# Nanobody mutations against ribosome-binding factor A

The target is ribosome-binding factor A from Chloroflexota.

Target sequence: MQASRRTERVNVLLRQKLSEIIAQEMKDPRLAHIITIVHVGISRDLRHAKVFTSVLGGPEESNAAVETLNAASGFLRRELTTRVSLKTIPFLSFILDNSIEEGTYILRKITEVGSKDSSEDTSDEQ

Starting nanobody, numbered sequentially along the chain: QVQLVESGGGLVQAGGSLRLSCAASGFTSNGQITWWYRQAPGKEREWVAAIFGSGGLTWYADSVKGRFTISRDNAKNTVYLQMNSLKPEDTAVYYCNVLYFRSDGGRDDYWGQGTQVTVSA

Folding the sequences together gives this model.
């Protein structure tokens, strides 16, 4: 399990540094307000990283943001080379992640059920 | 040869409308980030609107939100800025900008020459 600890440290580093690069280098600092790097999953050989991305907005906005980030993936990888001390800098693939929105949705449902009718709580047992 | 050419500027009465165009040649701007900026005399250049990717994500400065609409026609390789309910405060030179991400990992920053918009009271 040495590889999983090593890869997890790399995942955390990449998440941090990619978030910084996006905020600093993508010409409009408000991009950092609508795009969130949720987590990174690097491959076992450390050559490829899936970058799980949450985007503020609906499905069309989310897809356009991810499309743009993938178009910029070479630039973002190049910026990483000057900011991290890794032997191998992975190629990046940006993937939409809706885990933050799912958490917000679930919290709203819990709050709504708790304020209206306790009988609806029994329907949420899955 | 790479070009961005703005057009559609002019003189208009307050409350009027104009449609600016930014035509790209020598590269495909689809999938990239395109901005409109403006610069009024004696002021710093300010960001106005942006369109990302093939057009699914747009963003606006608060001062123009609800009045301006950015859009793109991918077949014509052209981005538009529809400006409605124009105010004298919108008077500026409007610039189109494309951030182009190259396959070698570089980034090019293309600018047009600007088009003047003048809104009379």
């Amino acid at each position: 399990m040495q590889a999983s600890r090593r890869t997890e440290r790399v995942n955390v580093l990449l998440r941090q540094k990619l978030s910084e690069i996006i905020a600093q280098e993508m010409k409009d600092p408000r991009l950092a307000h609508i795009i969130t790097i949720v987590h990174v999953g690097i491959s076992r050989d450390l050559r490829h990283a899936k970058v799980f991305t949450s985007v503020l907005g609906g499905p069309e906005e989310s897809n356009a943001a991810v499309e743009t980030l993938n178009a910029a993936s070479g630039f973002l990888r190049r910026e990483l080379t000057t900011r991290v001390s890794l032997k191998t800098i992975p190629f990046l693939s940006f993937i939409l992640d809706n885990s933050i929105e799912e958490g917000t949705y679930i919290l709203r449902k819990i709050t709504e059920v708790g304020s209206k009718d306790s009988s609806e709580d029994t329907s949420d047992e899955q | 040869q790479v070009q961005l050419v703005e057009s559609g500027g002019g003189l208009v009465q307050a409350g009027g409308s104009l449609r600016l165009s930014c035509a790209a040649s020598g590269f495909t701007s689809n999938g990239q980030i395109t901005w409109w900026y403006r610069q009024a005399p004696g002021k710093e250049r300010e960001w106005v609107a942006a369109i990302f990717g093939s057009g699914g994500l747009t963003w606006y400065a608060d001062s123009v939100k609800g009045r301006f609409t950015i859009s793109r026609d991918n077949a014509k390789n052209t981005v538009y800025l529809q400006m409605n309910s124009l105010k004298p405060e919108d008077t500026a030179v409007y610039y189109c900008n494309v951030l182009y991400f190259r396959s070698d990992g570089g980034r090019d920053d293309y600018w047009g020459q600007g088009t003047q918009v003048t809104v009379s009271a």

All structures and binding outcomes here are computed, not measured.

## Gly56 to Glu

Mutating Gly56 to Glu in the binder's CDR2 puts the mutant behind the starting design in the prediction. The glycine grazes the target's Glu60, Glu61 and Ala64, whereas the mutant has no reliable modelled placement. A side chain may fit poorly here, and the neighbouring acids could also repel it.

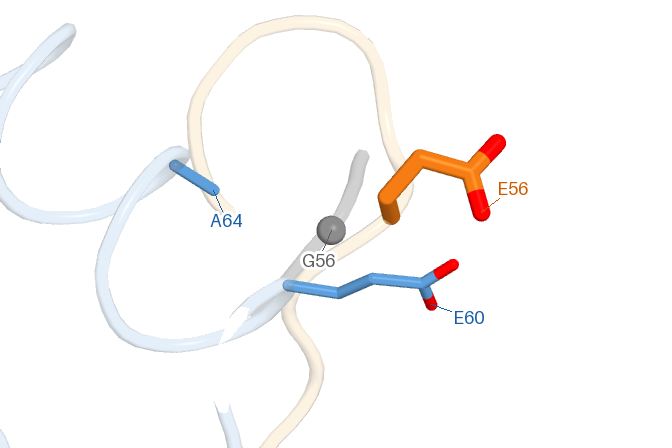
Gly56 to Glu near target Glu60 and Ala64, with the old side chain gray, the new one orange and target residues blue. Throughout, dashed lines are the polar contacts of just the one model drawn; some don't hold up in repeat predictions, and the text doesn't count them.

## Ser54 to Asp, Gly56 to Asn, Arg107 to Pro

With Ser54 to Asp, Gly56 to Asn and Arg107 to Pro, the binder comes out far behind in the prediction. Originally, Ser54 hydrogen-bonds to the target's Glu67, while Arg107 in CDR3 bonds to the backbone of Glu25 and rests against Phe75. No dependable complex emerges, and the mutations cannot be judged separately.

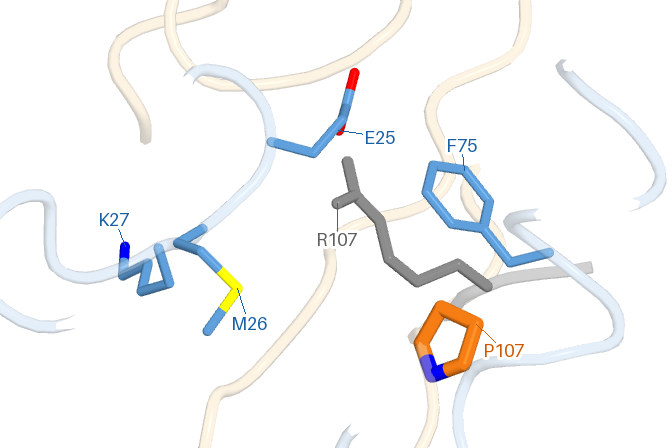
Arg107 to Pro with target Glu25, Met26, Lys27 and Phe75.

## Asp104 to Leu

Changing Asp104 to Leu in CDR3 leaves the prediction level. Both side chains only brush the target's Arg78, suggesting that the charge matters little. Elsewhere, binder Leu99 meets target Met26 and binder Arg107 forms a salt bridge with Glu25, without net benefit.

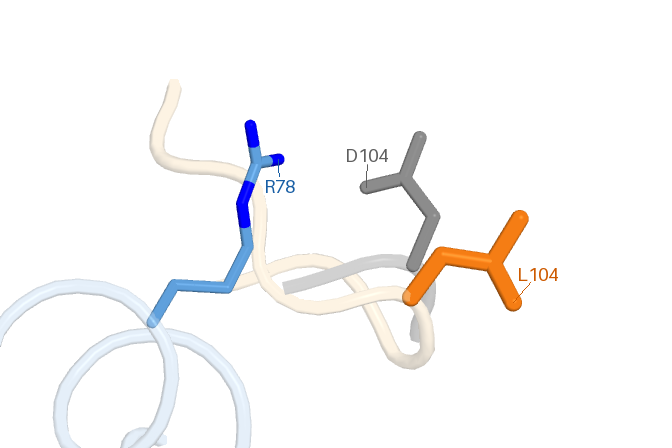
Asp104 to Leu beside target Arg78.

## Gly105 to Tyr

The Gly105 to Tyr mutant also ties in the prediction. The tyrosine lies against the target's Gly74 and Arg78, which the CDR3 glycine hardly reaches. Binder Ile33 and Arg107 gain contacts too, yet the starting design remains the running best.

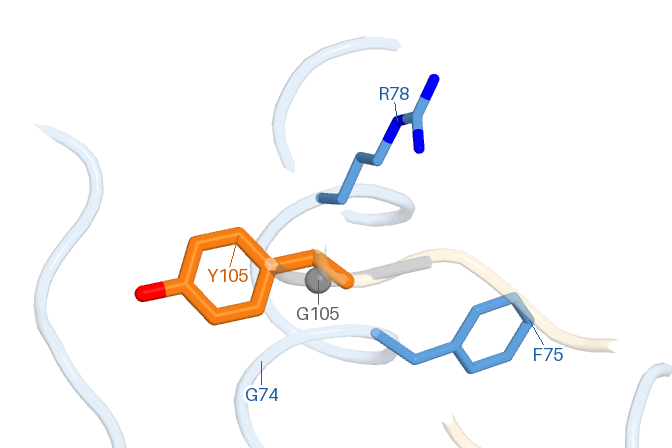
Gly105 to Tyr with target Gly74, Phe75 and Arg78.

## Leu99 to Pro

The prediction places Leu99 to Pro behind the running best. This CDR3 leucine sits against the target's Lys27, and the mutant cannot be positioned confidently. Proline restricts the backbone and lacks an amide hydrogen, so it may distort the base of the loop.

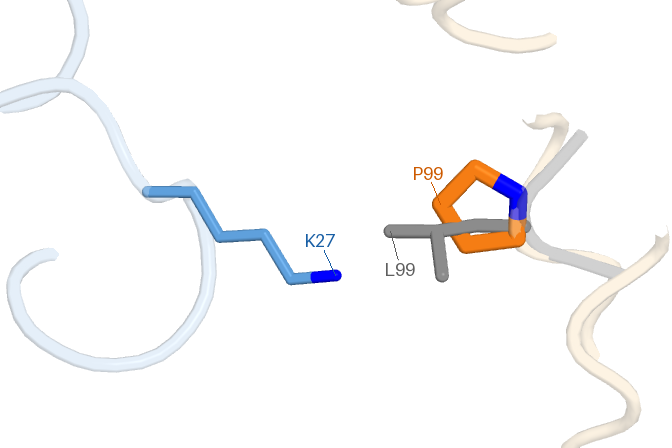
Leu99 to Pro near target Lys27.

## Leu57 to Tyr, Trp59 to Leu, Gly106 to Ala

Together, Leu57 to Tyr, Trp59 to Leu and Gly106 to Ala come out ahead in the prediction, and all are carried forward. In CDR2, Tyr57 keeps the leucine's contacts with target Ile34, Glu61 and Ala65, adds Val55, and hydrogen-bonds to the backbone of Leu56. Binder Leu59 covers Ile34 as the tryptophan did, and Ala106 in CDR3 stays peripheral. Binder Arg102 also no longer sits near the like-charged target Arg78. The gain belongs to the combination.

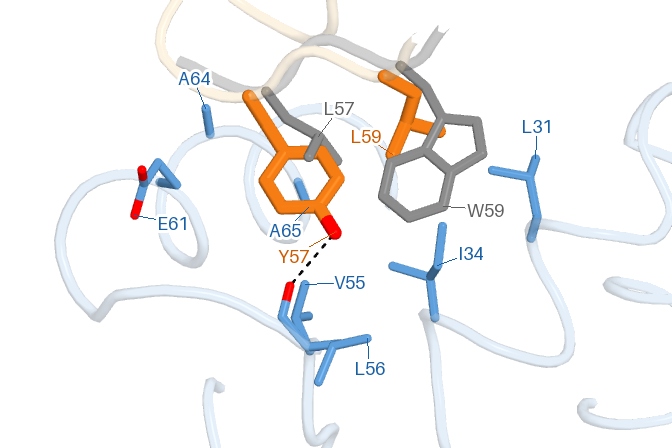
Leu57 to Tyr and Trp59 to Leu with target Leu31, Ile34, Val55, Leu56, Glu61 and Ala65.

## Leu99 to Ser

Leu99 to Ser draws level with the new running best in the prediction. The leucine now lies against target Met26 and Lys27, while serine scarcely reaches Lys27. That packing appears dispensable, which supports a backbone explanation for the proline result.

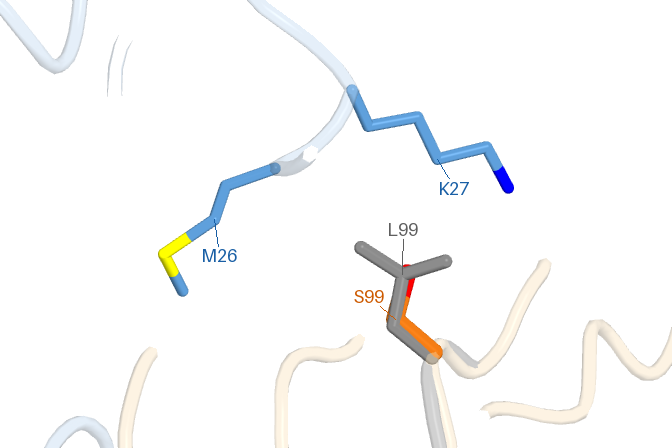
Leu99 to Ser with target Met26 and Lys27.

## Leu99 to Asp

Replacing Leu99 with Asp likewise leaves the prediction essentially unchanged. Aspartate could in principle pair with the target's Lys27, but this short side chain makes only glancing contact. Leu99 is retained.

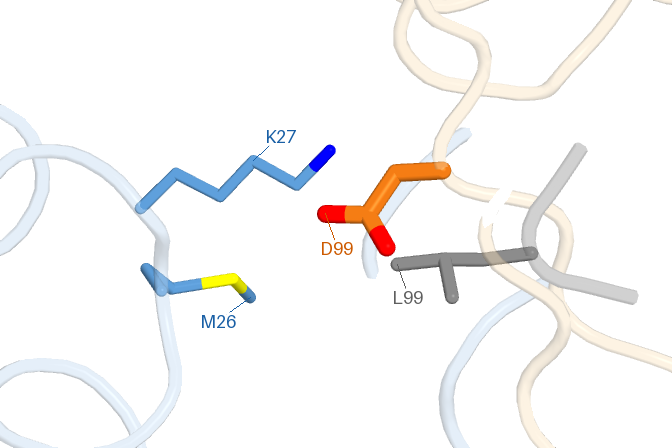
Leu99 to Asp with target Met26 and Lys27.

## Trp35 to Asp, Gly56 to Leu, Asp104 to Glu

Combining Trp35 to Asp, Gly56 to Leu and Asp104 to Glu drops the binder far behind in the prediction. Trp35 in CDR1 rests on target Asp28 and Leu31 beforehand, and the mutant yields no trustworthy complex. Placing an acid near Asp28 and losing the binder's Gly56 are both plausible causes, but neither is isolated.

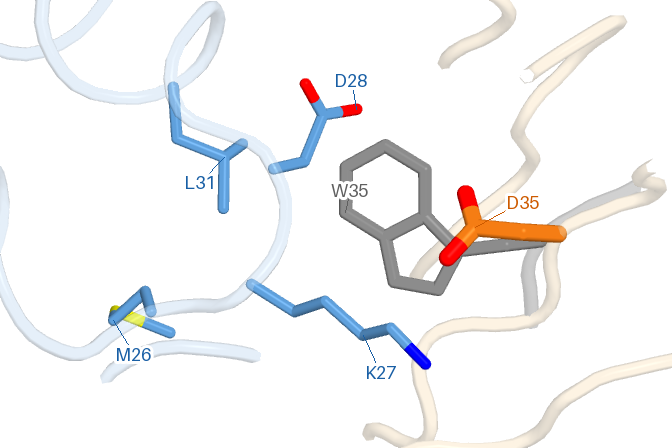
Trp35 to Asp with target Met26, Lys27, Asp28 and Leu31.

## Trp35 to Lys

The Trp35 to Lys mutant comes out ahead in the prediction and becomes the running best. Lysine gives up the ring's packing and only skirts target Lys27 and Asp28. Meanwhile, the binder's framework engages target Arg30 through a backbone hydrogen bond from Tyr60 and a salt bridge from Asp62. Removing the bulky ring may let the binder settle differently, and a positive charge may suit nearby Asp28.

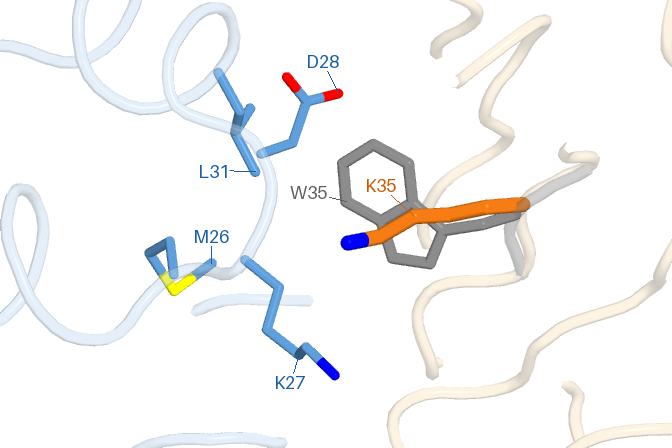
Trp35 to Lys with target Met26, Lys27, Asp28 and Leu31.

## Tyr57 to Phe

On changing Tyr57 to Phe, the binder falls behind in the prediction. The ring still contacts target Ile34, Glu61 and Ala65 and picks up Leu31, but loses Val55 and the hydrogen bond to the Leu56 backbone. Since the residues differ only by a hydroxyl, that bond probably helps anchor CDR2.

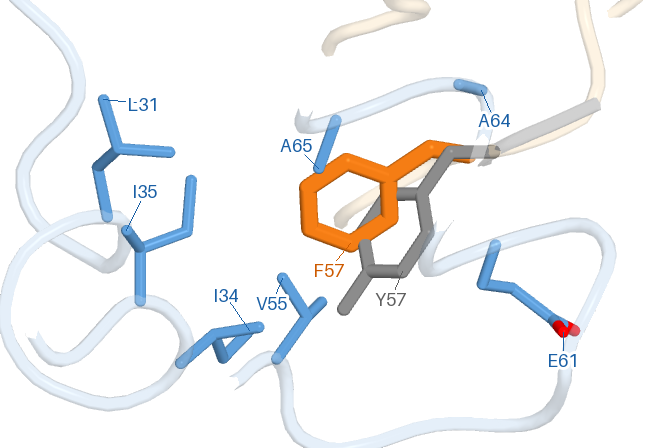
Tyr57 to Phe with target Leu31, Ile34, Val55, Glu61 and Ala65.

## Lys35 to Arg

Lys35 to Arg is neither ahead nor behind in the prediction. Arginine keeps the positive charge and hydrogen-bonds to the backbone of target Lys27, which lysine only approaches. Either long basic side chain seems acceptable, and Lys35 stays.

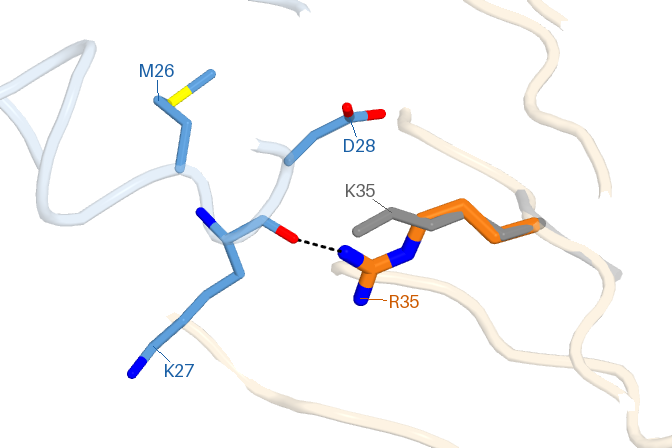
Lys35 to Arg with target Met26, Lys27 and Asp28.

## Phe101 to Tyr

Mutating Phe101 to Tyr moves the binder ahead in the prediction, and this mutation is kept. The CDR3 ring stays against target Ala71, Ala72 and Phe75, and now also contacts and hydrogen-bonds to Glu25. The hydroxyl appears to add a polar anchor without sacrificing nonpolar packing. Binder Arg107 loses its bond to the Glu25 backbone, but binder Trp47 gains target Leu31, and binder Phe52 gains Met26 and Ile34.

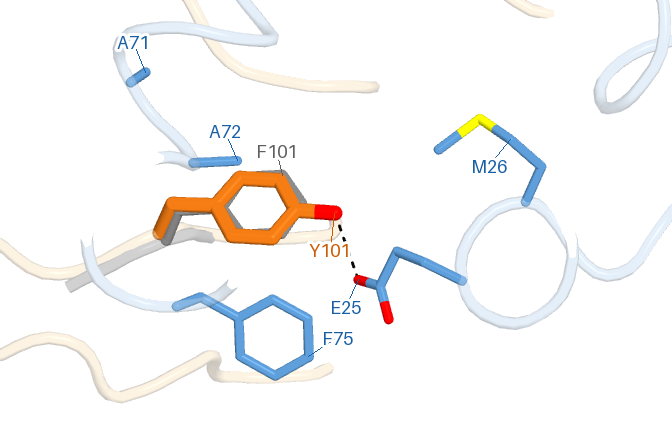
Phe101 to Tyr with target Glu25, Met26, Ala71, Ala72 and Phe75.

## Gly31 to Phe, Asp104 to Tyr, Arg107 to Gln

The mutant carrying Gly31 to Phe, Asp104 to Tyr and Arg107 to Gln lands far behind in the prediction, with no credible placement. In the running best, the backbone of CDR1 Gly31 hydrogen-bonds to target Thr68, and Arg107 forms a salt bridge with Glu25. A ring may crowd the former site and glutamine lacks the charge for the latter, though their shares are unknown.

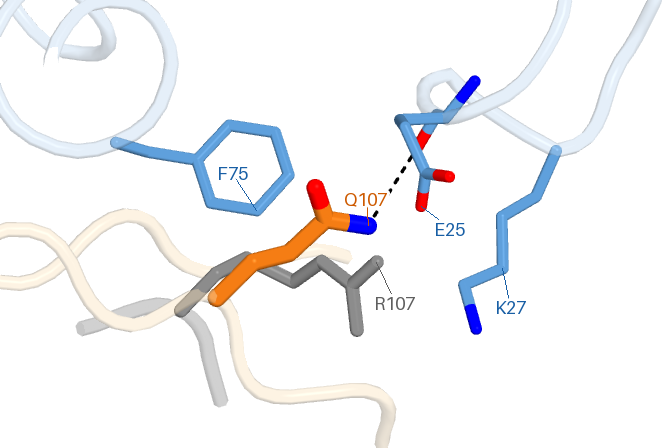
Arg107 to Gln with target Glu25, Lys27 and Phe75.

## Leu99 to Arg

For Leu99 to Arg, the prediction is about even. Leucine by now hardly meets target Glu25, whereas arginine forms a salt bridge with it and bonds to its backbone. Binder Ile33 loses target Met26 and binder Phe52 loses Ala65, perhaps offsetting the gain. The mutation is not kept.

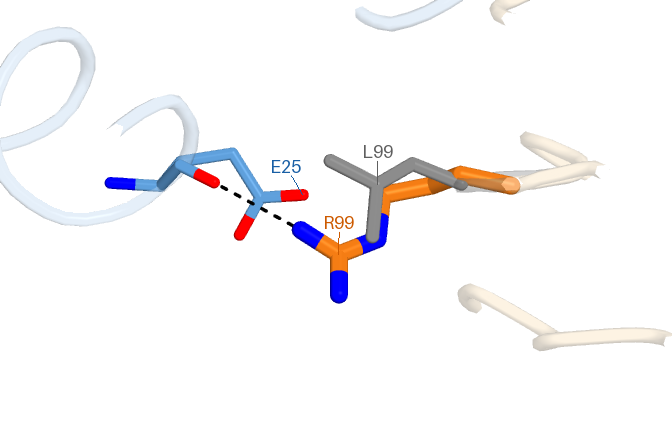
Leu99 to Arg beside target Glu25.

## Arg107 to Lys

Arg107 to Lys comes out behind in the prediction. Lysine retains the salt bridge with target Glu25 and the packing against Glu25 and Phe75, so local contacts do not explain the result. Binder Gly31 does lose its hydrogen bond to target Thr68, which may reflect a shift in how the binder sits.

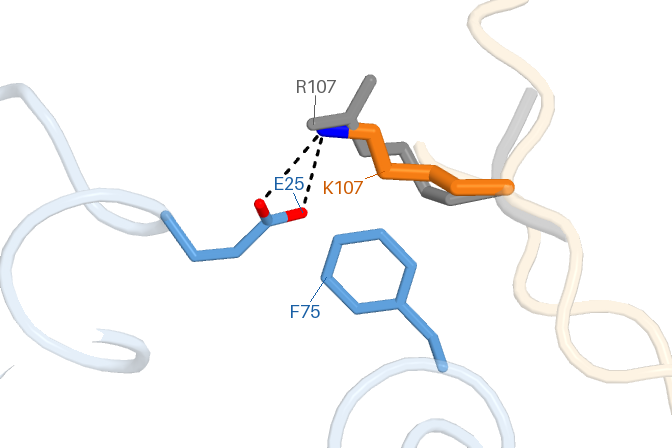
Arg107 to Lys with target Glu25 and Phe75.

## Gly31 to Arg, Tyr57 to Gln, Arg107 to Lys

Applying Gly31 to Arg, Tyr57 to Gln and Arg107 to Lys leaves the binder far behind in the prediction, without a reliable complex. Glutamine removes the ring that spans target Ile34, Val55, Leu56, Glu61 and Ala65, and arginine may crowd the approach to Thr68. Lys107 is already unfavorable alone, but the larger drop cannot be assigned to one mutation.

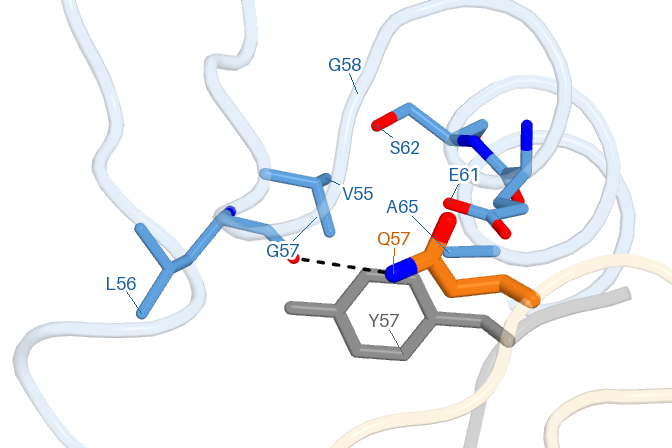
Tyr57 to Gln with target Val55, Leu56, Glu61, Ser62 and Ala65.

## Final design

The best design overall carries Trp35 to Lys, Leu57 to Tyr, Trp59 to Leu, Phe101 to Tyr and Gly106 to Ala. It comes out far ahead of the start in the prediction, with a confidently modelled interface.

Final sequence: QVQLVESGGGLVQAGGSLRLSCAASGFTSNGQITKWYRQAPGKEREWVAAIFGSGGYTLYADSVKGRFTISRDNAKNTVYLQMNSLKPEDTAVYYCNVLYYRSDGARDDYWGQGTQVTVSA

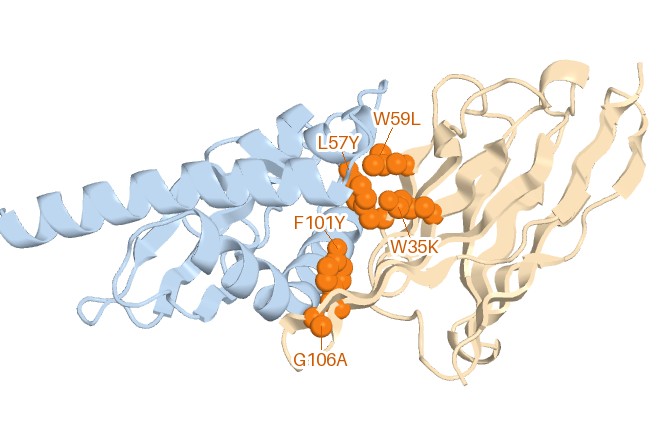
The final complex, with the target pale blue, the binder pale orange and side chains that differ from the start as orange spheres.

## What the target favors

The predictions favor tyrosine at binder positions 57 and 101, each combining ring packing with a hydrogen bond, to the target's Leu56 backbone and to Glu25 respectively. They prefer arginine over lysine at 107, against target Glu25 and Phe75, and a long basic residue over tryptophan at 35.

Binder Ile33, Trp47, Phe52 and Leu59 cover a largely nonpolar surface that includes target Met26, Leu31 and Ile34. Polar contacts join binder Gly31 and Gly53 to Thr68, Ser54 to Glu67, Tyr37 to Asp28, Tyr60 and Asp62 to Arg30, and Asp109 to Lys27. None of these binder residues is tested alone.

The predictions disfavor proline at binder position 99, glutamate at 56 and loss of the Tyr57 hydroxyl. Keeping glycine at 31 and 56 looks prudent, although most of that evidence comes from combined mutations. The other single mutations at 99, 104 and 105 bring no predicted gain, even when they add contacts.